# Antibody variants against a DUF4143 domain-containing protein

The antibody covered a surface of the DUF4143 domain-containing protein where helices, short strands and loops met, presenting basic side chains, hydrophobic patches and exposed backbone.

Target sequence: MSPEDLVRFFHQRRFPLTDEKYLQTRIEEVFTAEGIAFEREVRLSSKDIIDFIVDGDIGIEVKIKGGKRNIYDQVSRYCAHDRIKSVVLLTAVSMGFPPEIDGKSCYVASLGRGWL

Starting antibody Fv: VH: EVQLVESGGGLVQPGGSLRLSCAASGFTVSDYEMNWVRQAPGKGLEWVGEIQSRSYISTTHYAESVKGRFTISRDDSKNSLYLQMNSLKTEDTAVYYCARKEIIYDEGMIFFGGFDPWGQGTTVTVSS VL: DIVMTQTPLSLSVTPGQPASISCKSSQSLVDSDGDIYLNWVLQKPGQSPQRLIYELSNRASGVPDRFSGSGSGTDFTLKISRVEAEDVGVYYCMQDFKLPTFGQGTKLEIK

All structures here were predicted, and the binding outcomes were computed from their interfaces rather than measured. Numbering runs sequentially along each chain, with antibody residues marked heavy or light. Each mutant was made from, and compared with, the best design so far, called the reference.

## Light D33→N

With light D33→N, predicted binding was weaker. This CDR-L1 aspartate had rested against target G67 and R69 and hydrogen-bonded to the backbone of R69 and N70. The mutant could not be placed reliably, leaving its contacts unknown, but losing negative charge beside a basic patch was a plausible cost.

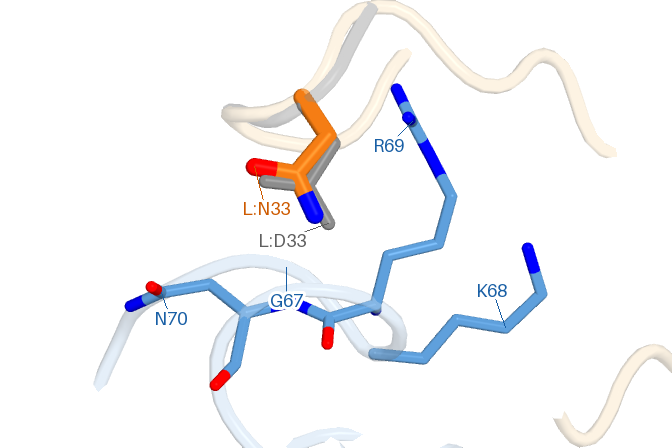
Light D33→N laid onto the earlier pose, with the old side chain gray, the new one orange and target G67, K68, R69 and N70 blue. Throughout, dashed lines are the polar contacts of just the one model drawn; only those that persist from model to model count as bonds in the text.

## Heavy K101→S

Heavy K101→S underperformed in silico. The CDR-H3 lysine had sat near target R113, so removing it might have relieved repulsion. Instead the binding position became uncertain, which the contacts did not explain.

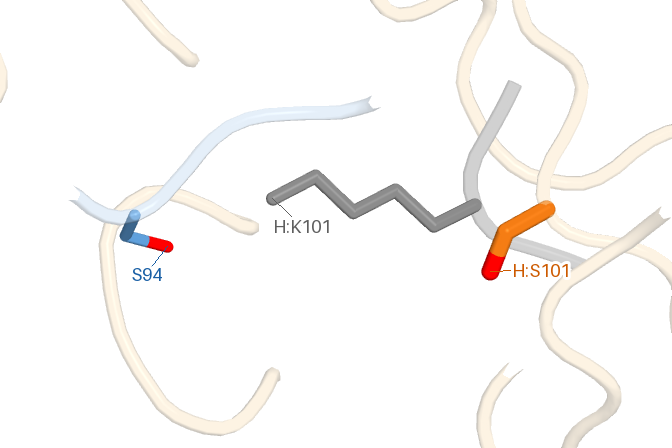
Heavy K101→S beside target S94.

## Heavy S55→F/I110→K

Heavy S55→F/I110→K brought a predicted loss. The CDR-H2 serine had hydrogen-bonded to the backbone of target C106 and V108, while the CDR-H3 isoleucine lay against target K68, R69 and Y72. No dependable complex emerged. Either bulk beside the strand or positive charge beside the basic helix could have been responsible.

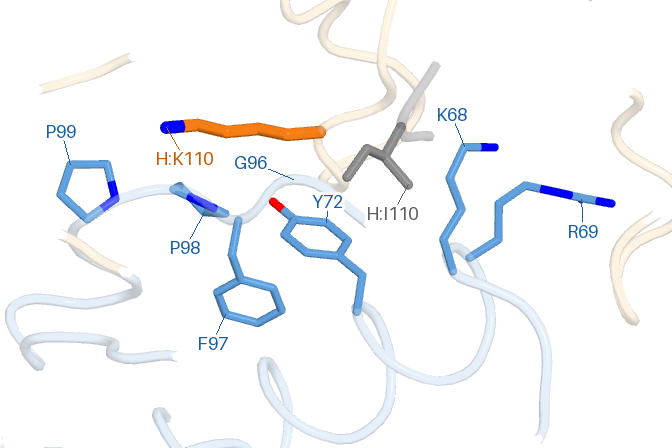
Heavy I110→K laid onto the earlier pose, near target K68, R69 and Y72.

## Heavy Y56→N

By the model, heavy Y56→N was less likely to bind. This CDR-H2 tyrosine had covered target V108 and hydrogen-bonded to the backbone of target M95. The mutant's placement was unclear, perhaps because asparagine was too short and polar to replace the ring.

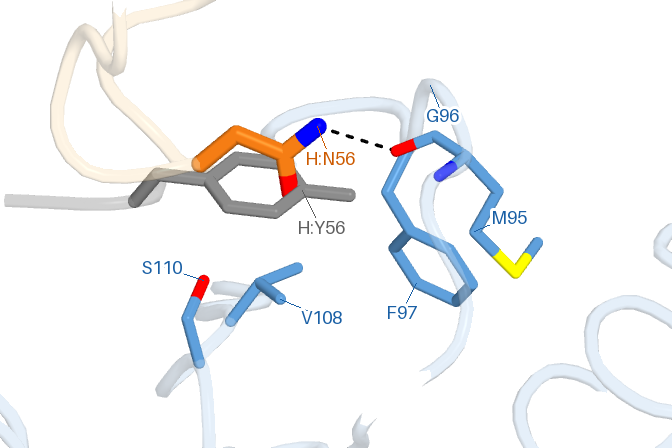
Heavy Y56→N near target M95, G96 and V108.

## Heavy S55→A

Heavy S55→A gave a large predicted gain and became the reference. Alanine gave up serine's hydrogen bond to target C106, kept the backbone-to-backbone bond with target V108 and nestled against target P99. A small nonpolar group apparently suited this spot better than a hydroxyl, which is costly to strip of water. Elsewhere, heavy F112 reached target G96, while packing with target H11, Y107 and R113 was reduced.

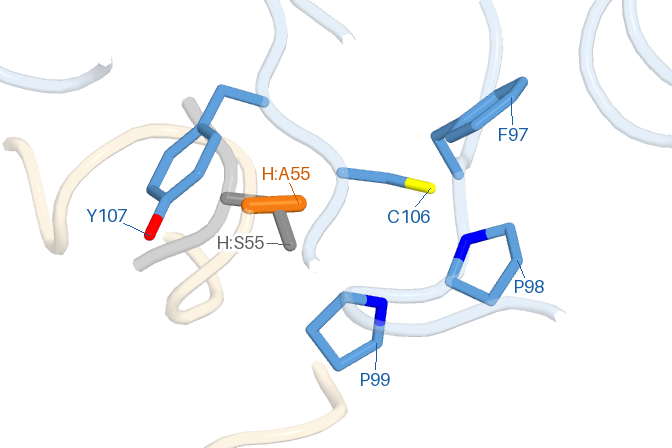
Heavy S55→A beside target P99, C106 and Y107.

## Heavy E33→D/light D33→S

Predicted binding weakened with heavy E33→D/light D33→S. Neither acid at heavy 33, in CDR-H1, touched the target consistently. The light-chain aspartate had contacted target G67 and hydrogen-bonded to the K68 backbone, whereas serine bonded only to the G67 backbone. Lost charge may have mattered, although neither swap was tested alone.

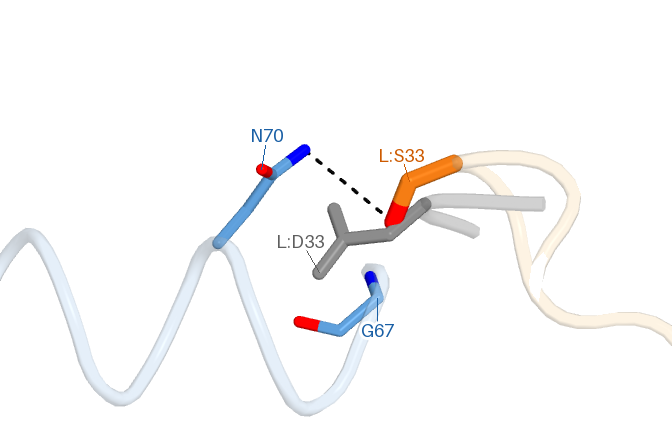
Light D33→S near target G67 and N70, with the old binder laid onto the new pose.

## Light D33→Y/L99→I

Light D33→Y/L99→I underperformed badly in silico. The aspartate had engaged target G67 and K68, while the CDR-L3 leucine only grazed target L116. Suspicion therefore fell on replacing the acid with a bulky ring, but the paired swaps and an unreliable structure left the cause open.

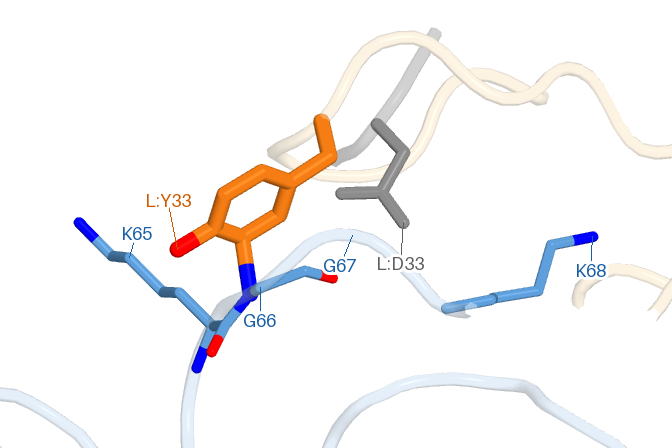
Light D33→Y beside target K65, G66, G67 and K68.

## Heavy Y56→W

Heavy Y56→W caused a large predicted loss. Tyrosine had fitted against target F97 and V108 while hydrogen-bonding to the M95 backbone. The mutant had no trustworthy placement, possibly because tryptophan's fused rings were too large for that space.

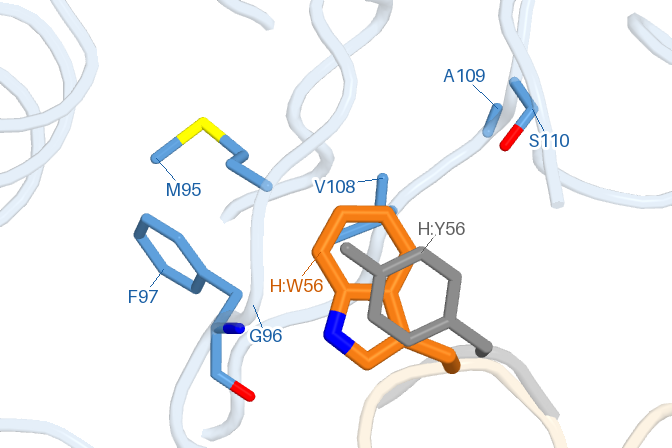
Heavy Y56→W laid onto the earlier pose, near target M95, F97 and V108.

## Heavy F112→H

Heavy F112→H outperformed the reference in silico and was carried forward. This CDR-H3 phenylalanine had pressed against target M95 and G96, whereas histidine only brushed target K68 and G96. A smaller, more polar ring may have suited the lysine's surroundings, but the contacts alone did not explain the gain.

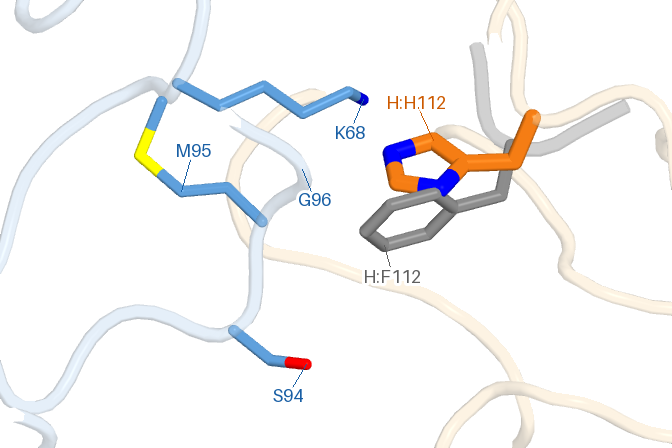
Heavy F112→H among target K68, S94, M95 and G96.

## Heavy A55→V/Y105→F

Predicted binding was far weaker for heavy A55→V/Y105→F. Valine kept alanine's contacts and added packing with target Y107 and V108. In CDR-H3, phenylalanine retained target Y72 and P98 and added F97, which heavy Y56 no longer touched. Extra contact was thus no guarantee of a better design: crowding by the branched valine or loss of the tyrosine hydroxyl may have outweighed it.

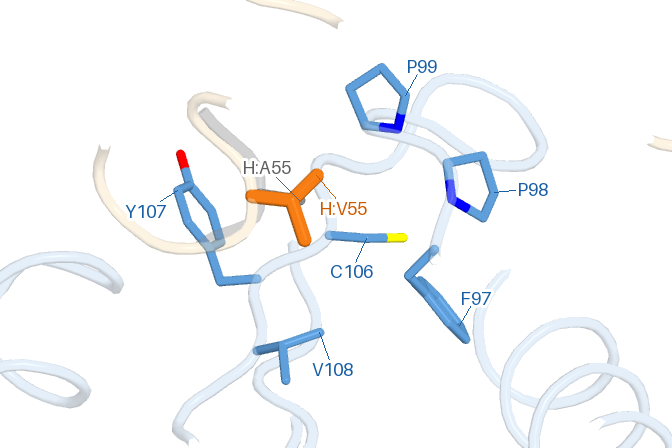
Heavy A55→V beside target P99, Y107 and V108.

## Heavy S58→G/I110→Y

The model made heavy S58→G/I110→Y more likely to bind, and both swaps entered the reference. Heavy 58, in CDR-H2, had no lasting target contact before or after. At heavy 110, isoleucine's packing against target Y72 gave way to glancing contact with K68, Y72 and F97. Glycine might have eased the loop's shape, but the contacts offered no clear explanation.

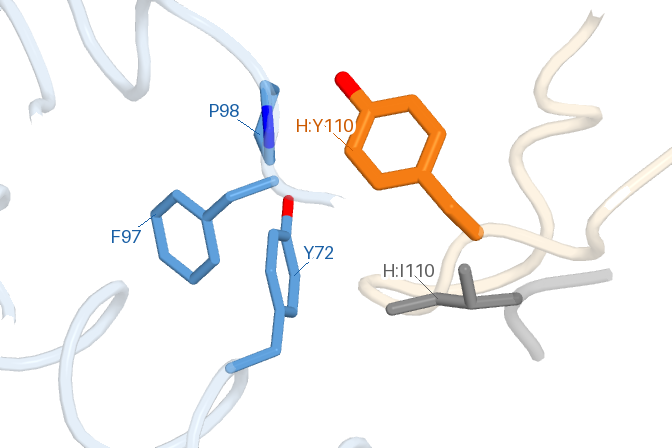
Heavy I110→Y near target Y72, F97 and P98.

## Heavy R54→K/Y105→F

Heavy R54→K/Y105→F produced a predicted loss. The CDR-H2 lysine preserved arginine's contact with target P99, but phenylalanine lost tyrosine's hold on target Y72, and heavy D31 left P99. New salt bridges from heavy E33 and E50 to target R113 apparently did not compensate. Phenylalanine at heavy 105 had again accompanied a loss, though never in isolation.

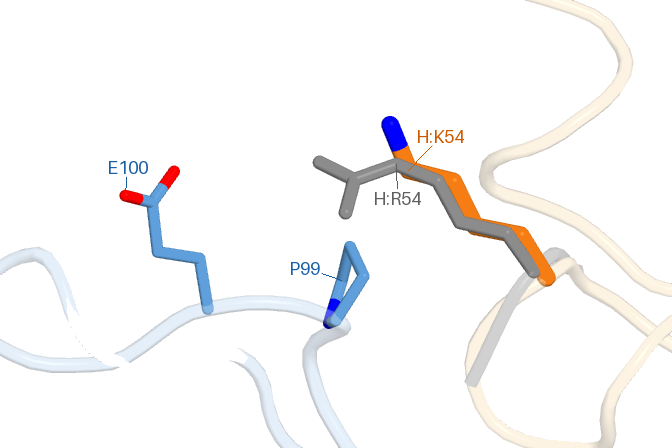
Heavy R54→K beside target P99 and E100.

## Heavy R54→Q/Y105→N

In silico, heavy R54→Q/Y105→N underperformed. Arginine and tyrosine had leaned on target P99 and Y72, respectively, and neither shorter amide made steady contact. Heavy D31 and A55 also left P99, while heavy E33 and E50 gained salt bridges to target R113. The lost packing was probably worth more than those charge pairs.

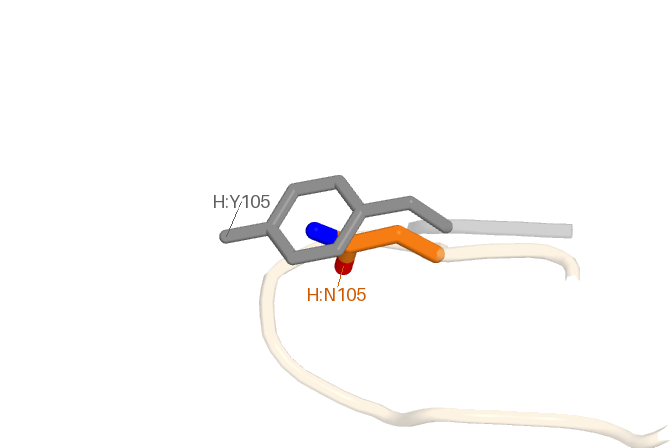
Heavy Y105→N, with the old binder laid onto the new pose and no target residue close enough to draw.

## Heavy G108→Y/light D33→Y

A large predicted loss followed heavy G108→Y/light D33→Y. Heavy 108, previously without steady contact, gained a hydrogen bond from its backbone to target R69. The light-chain tyrosine lay against target G66 and G67, lacking aspartate's bonds to the K68 and R69 backbone. The antibody shifted, and light D31 lost its salt bridge to target K68, suggesting a disrupted CDR-L1 grip.

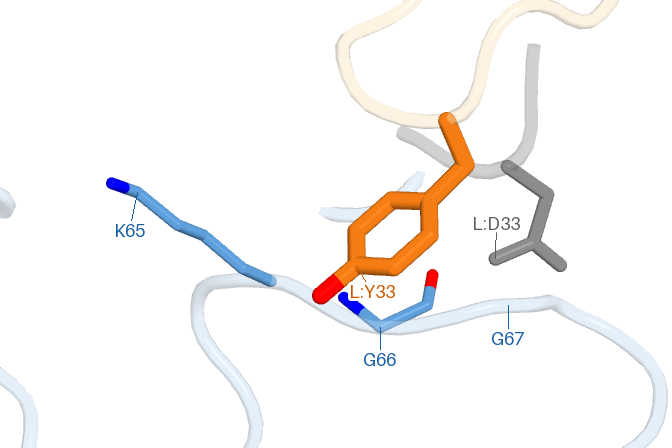
Light D33→Y near target K65, G66 and G67, with the old binder laid onto the new pose.

## Heavy Y56→F/Y110→Q

Predicted binding was stronger with heavy Y56→F/Y110→Q, which became the reference. Phenylalanine lost the hydrogen bond to target M95 but kept V108 and added G96. Glutamine replaced tyrosine's glancing contacts by lying against target G96 and hydrogen-bonding to its backbone. Heavy Y105 moved from target Y72 to G96, and light Y37 bonded to target K68. A closer fit around G96 may have helped, though neither swap could be credited alone.

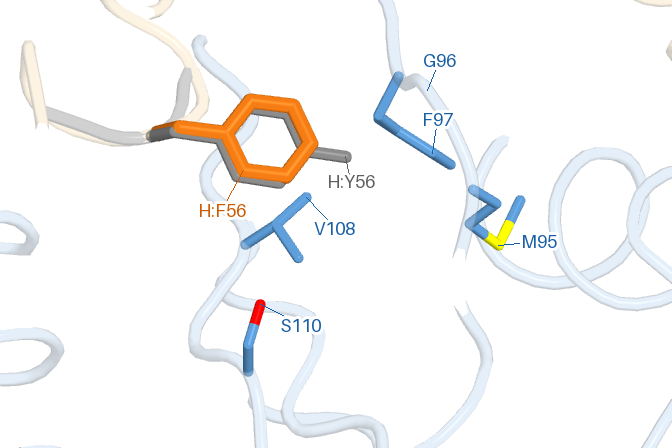
Heavy Y56→F beside target M95, G96 and V108.

## Heavy F56→L

Heavy F56→L was far less likely to bind, by the model. The ring had spanned target G96 and V108, and with leucine no convincing complex was predicted. Hydrophobicity alone seemed insufficient without a flat face of suitable size.

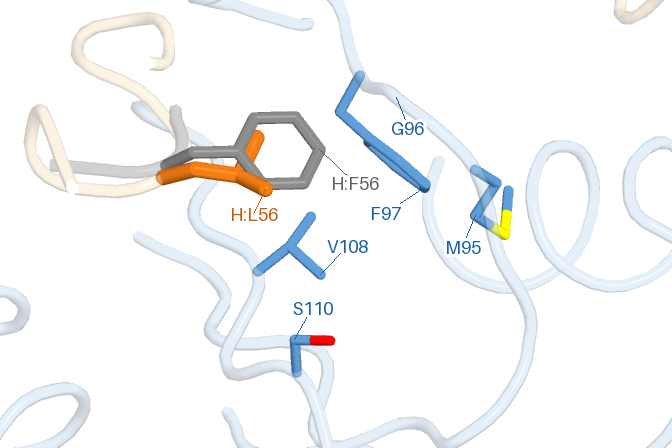
Heavy F56→L near target G96, F97 and V108.

## Light D33→R/D35→Y

With light D33→R/D35→Y, predicted binding fell sharply. Both CDR-L1 aspartates had formed salt bridges with target K68. The mutant's contacts could not be established, but removing both acids and adding a positive charge probably worked against that lysine.

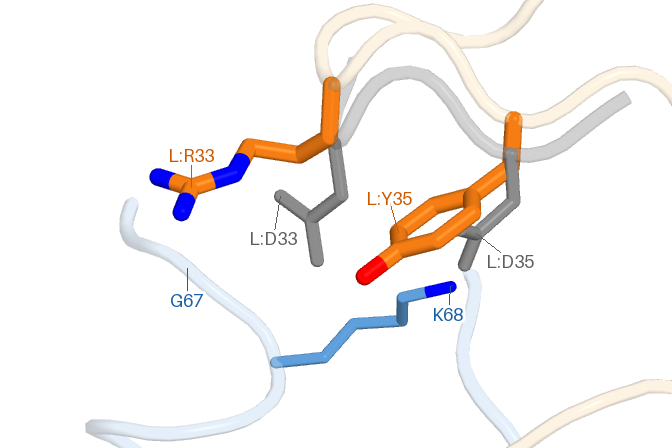
Light D33→R/D35→Y laid onto the earlier pose, beside target G67 and K68.

## Heavy S55→A/Y56→F/S58→G/I110→Q/F112→H

The best design carried these heavy-chain swaps and the original light chain. It far outperformed the start in silico, and its interface was predicted with confidence.

Final sequence: VH: EVQLVESGGGLVQPGGSLRLSCAASGFTVSDYEMNWVRQAPGKGLEWVGEIQSRAFIGTTHYAESVKGRFTISRDDSKNSLYLQMNSLKTEDTAVYYCARKEIIYDEGMQFHGGFDPWGQGTTVTVSS VL: DIVMTQTPLSLSVTPGQPASISCKSSQSLVDSDGDIYLNWVLQKPGQSPQRLIYELSNRASGVPDRFSGSGSGTDFTLKISRVEAEDVGVYYCMQDFKLPTFGQGTKLEIK

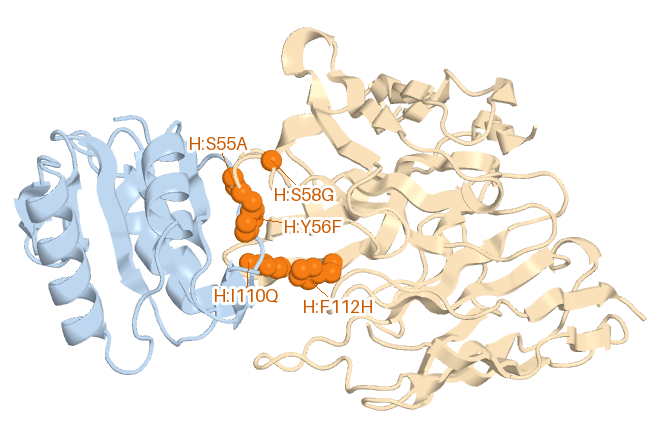
The final complex, with the target pale blue, the antibody pale orange and side chains differing from the start as orange spheres.

## What the predictions favored

Around target P99 and V108, the predictions favored a small nonpolar residue at heavy 55, whose backbone paired with the strand, and a single aromatic ring at heavy 56. Flanking them, heavy R54 touched target P99, and hydrophobic heavy I57 met target E4, V7 and Y107.

Along target G96 to P98, they favored side chains able both to pack and to hydrogen-bond with backbone, namely heavy Y105 and Q110. Nearby, heavy M109 lay against target R69, and histidine was preferred to phenylalanine at heavy 112. Target K68 was best met by acidic light D31, D33 and D35, supported by a hydrogen bond from light Y37.

Single swaps argued against asparagine, leucine or tryptophan at heavy 56, serine at heavy 101 and asparagine at light 33. Paired swaps warned, less conclusively, against enlarging heavy 55, replacing heavy Y105, or bringing light-chain bulk or positive charge toward target K68.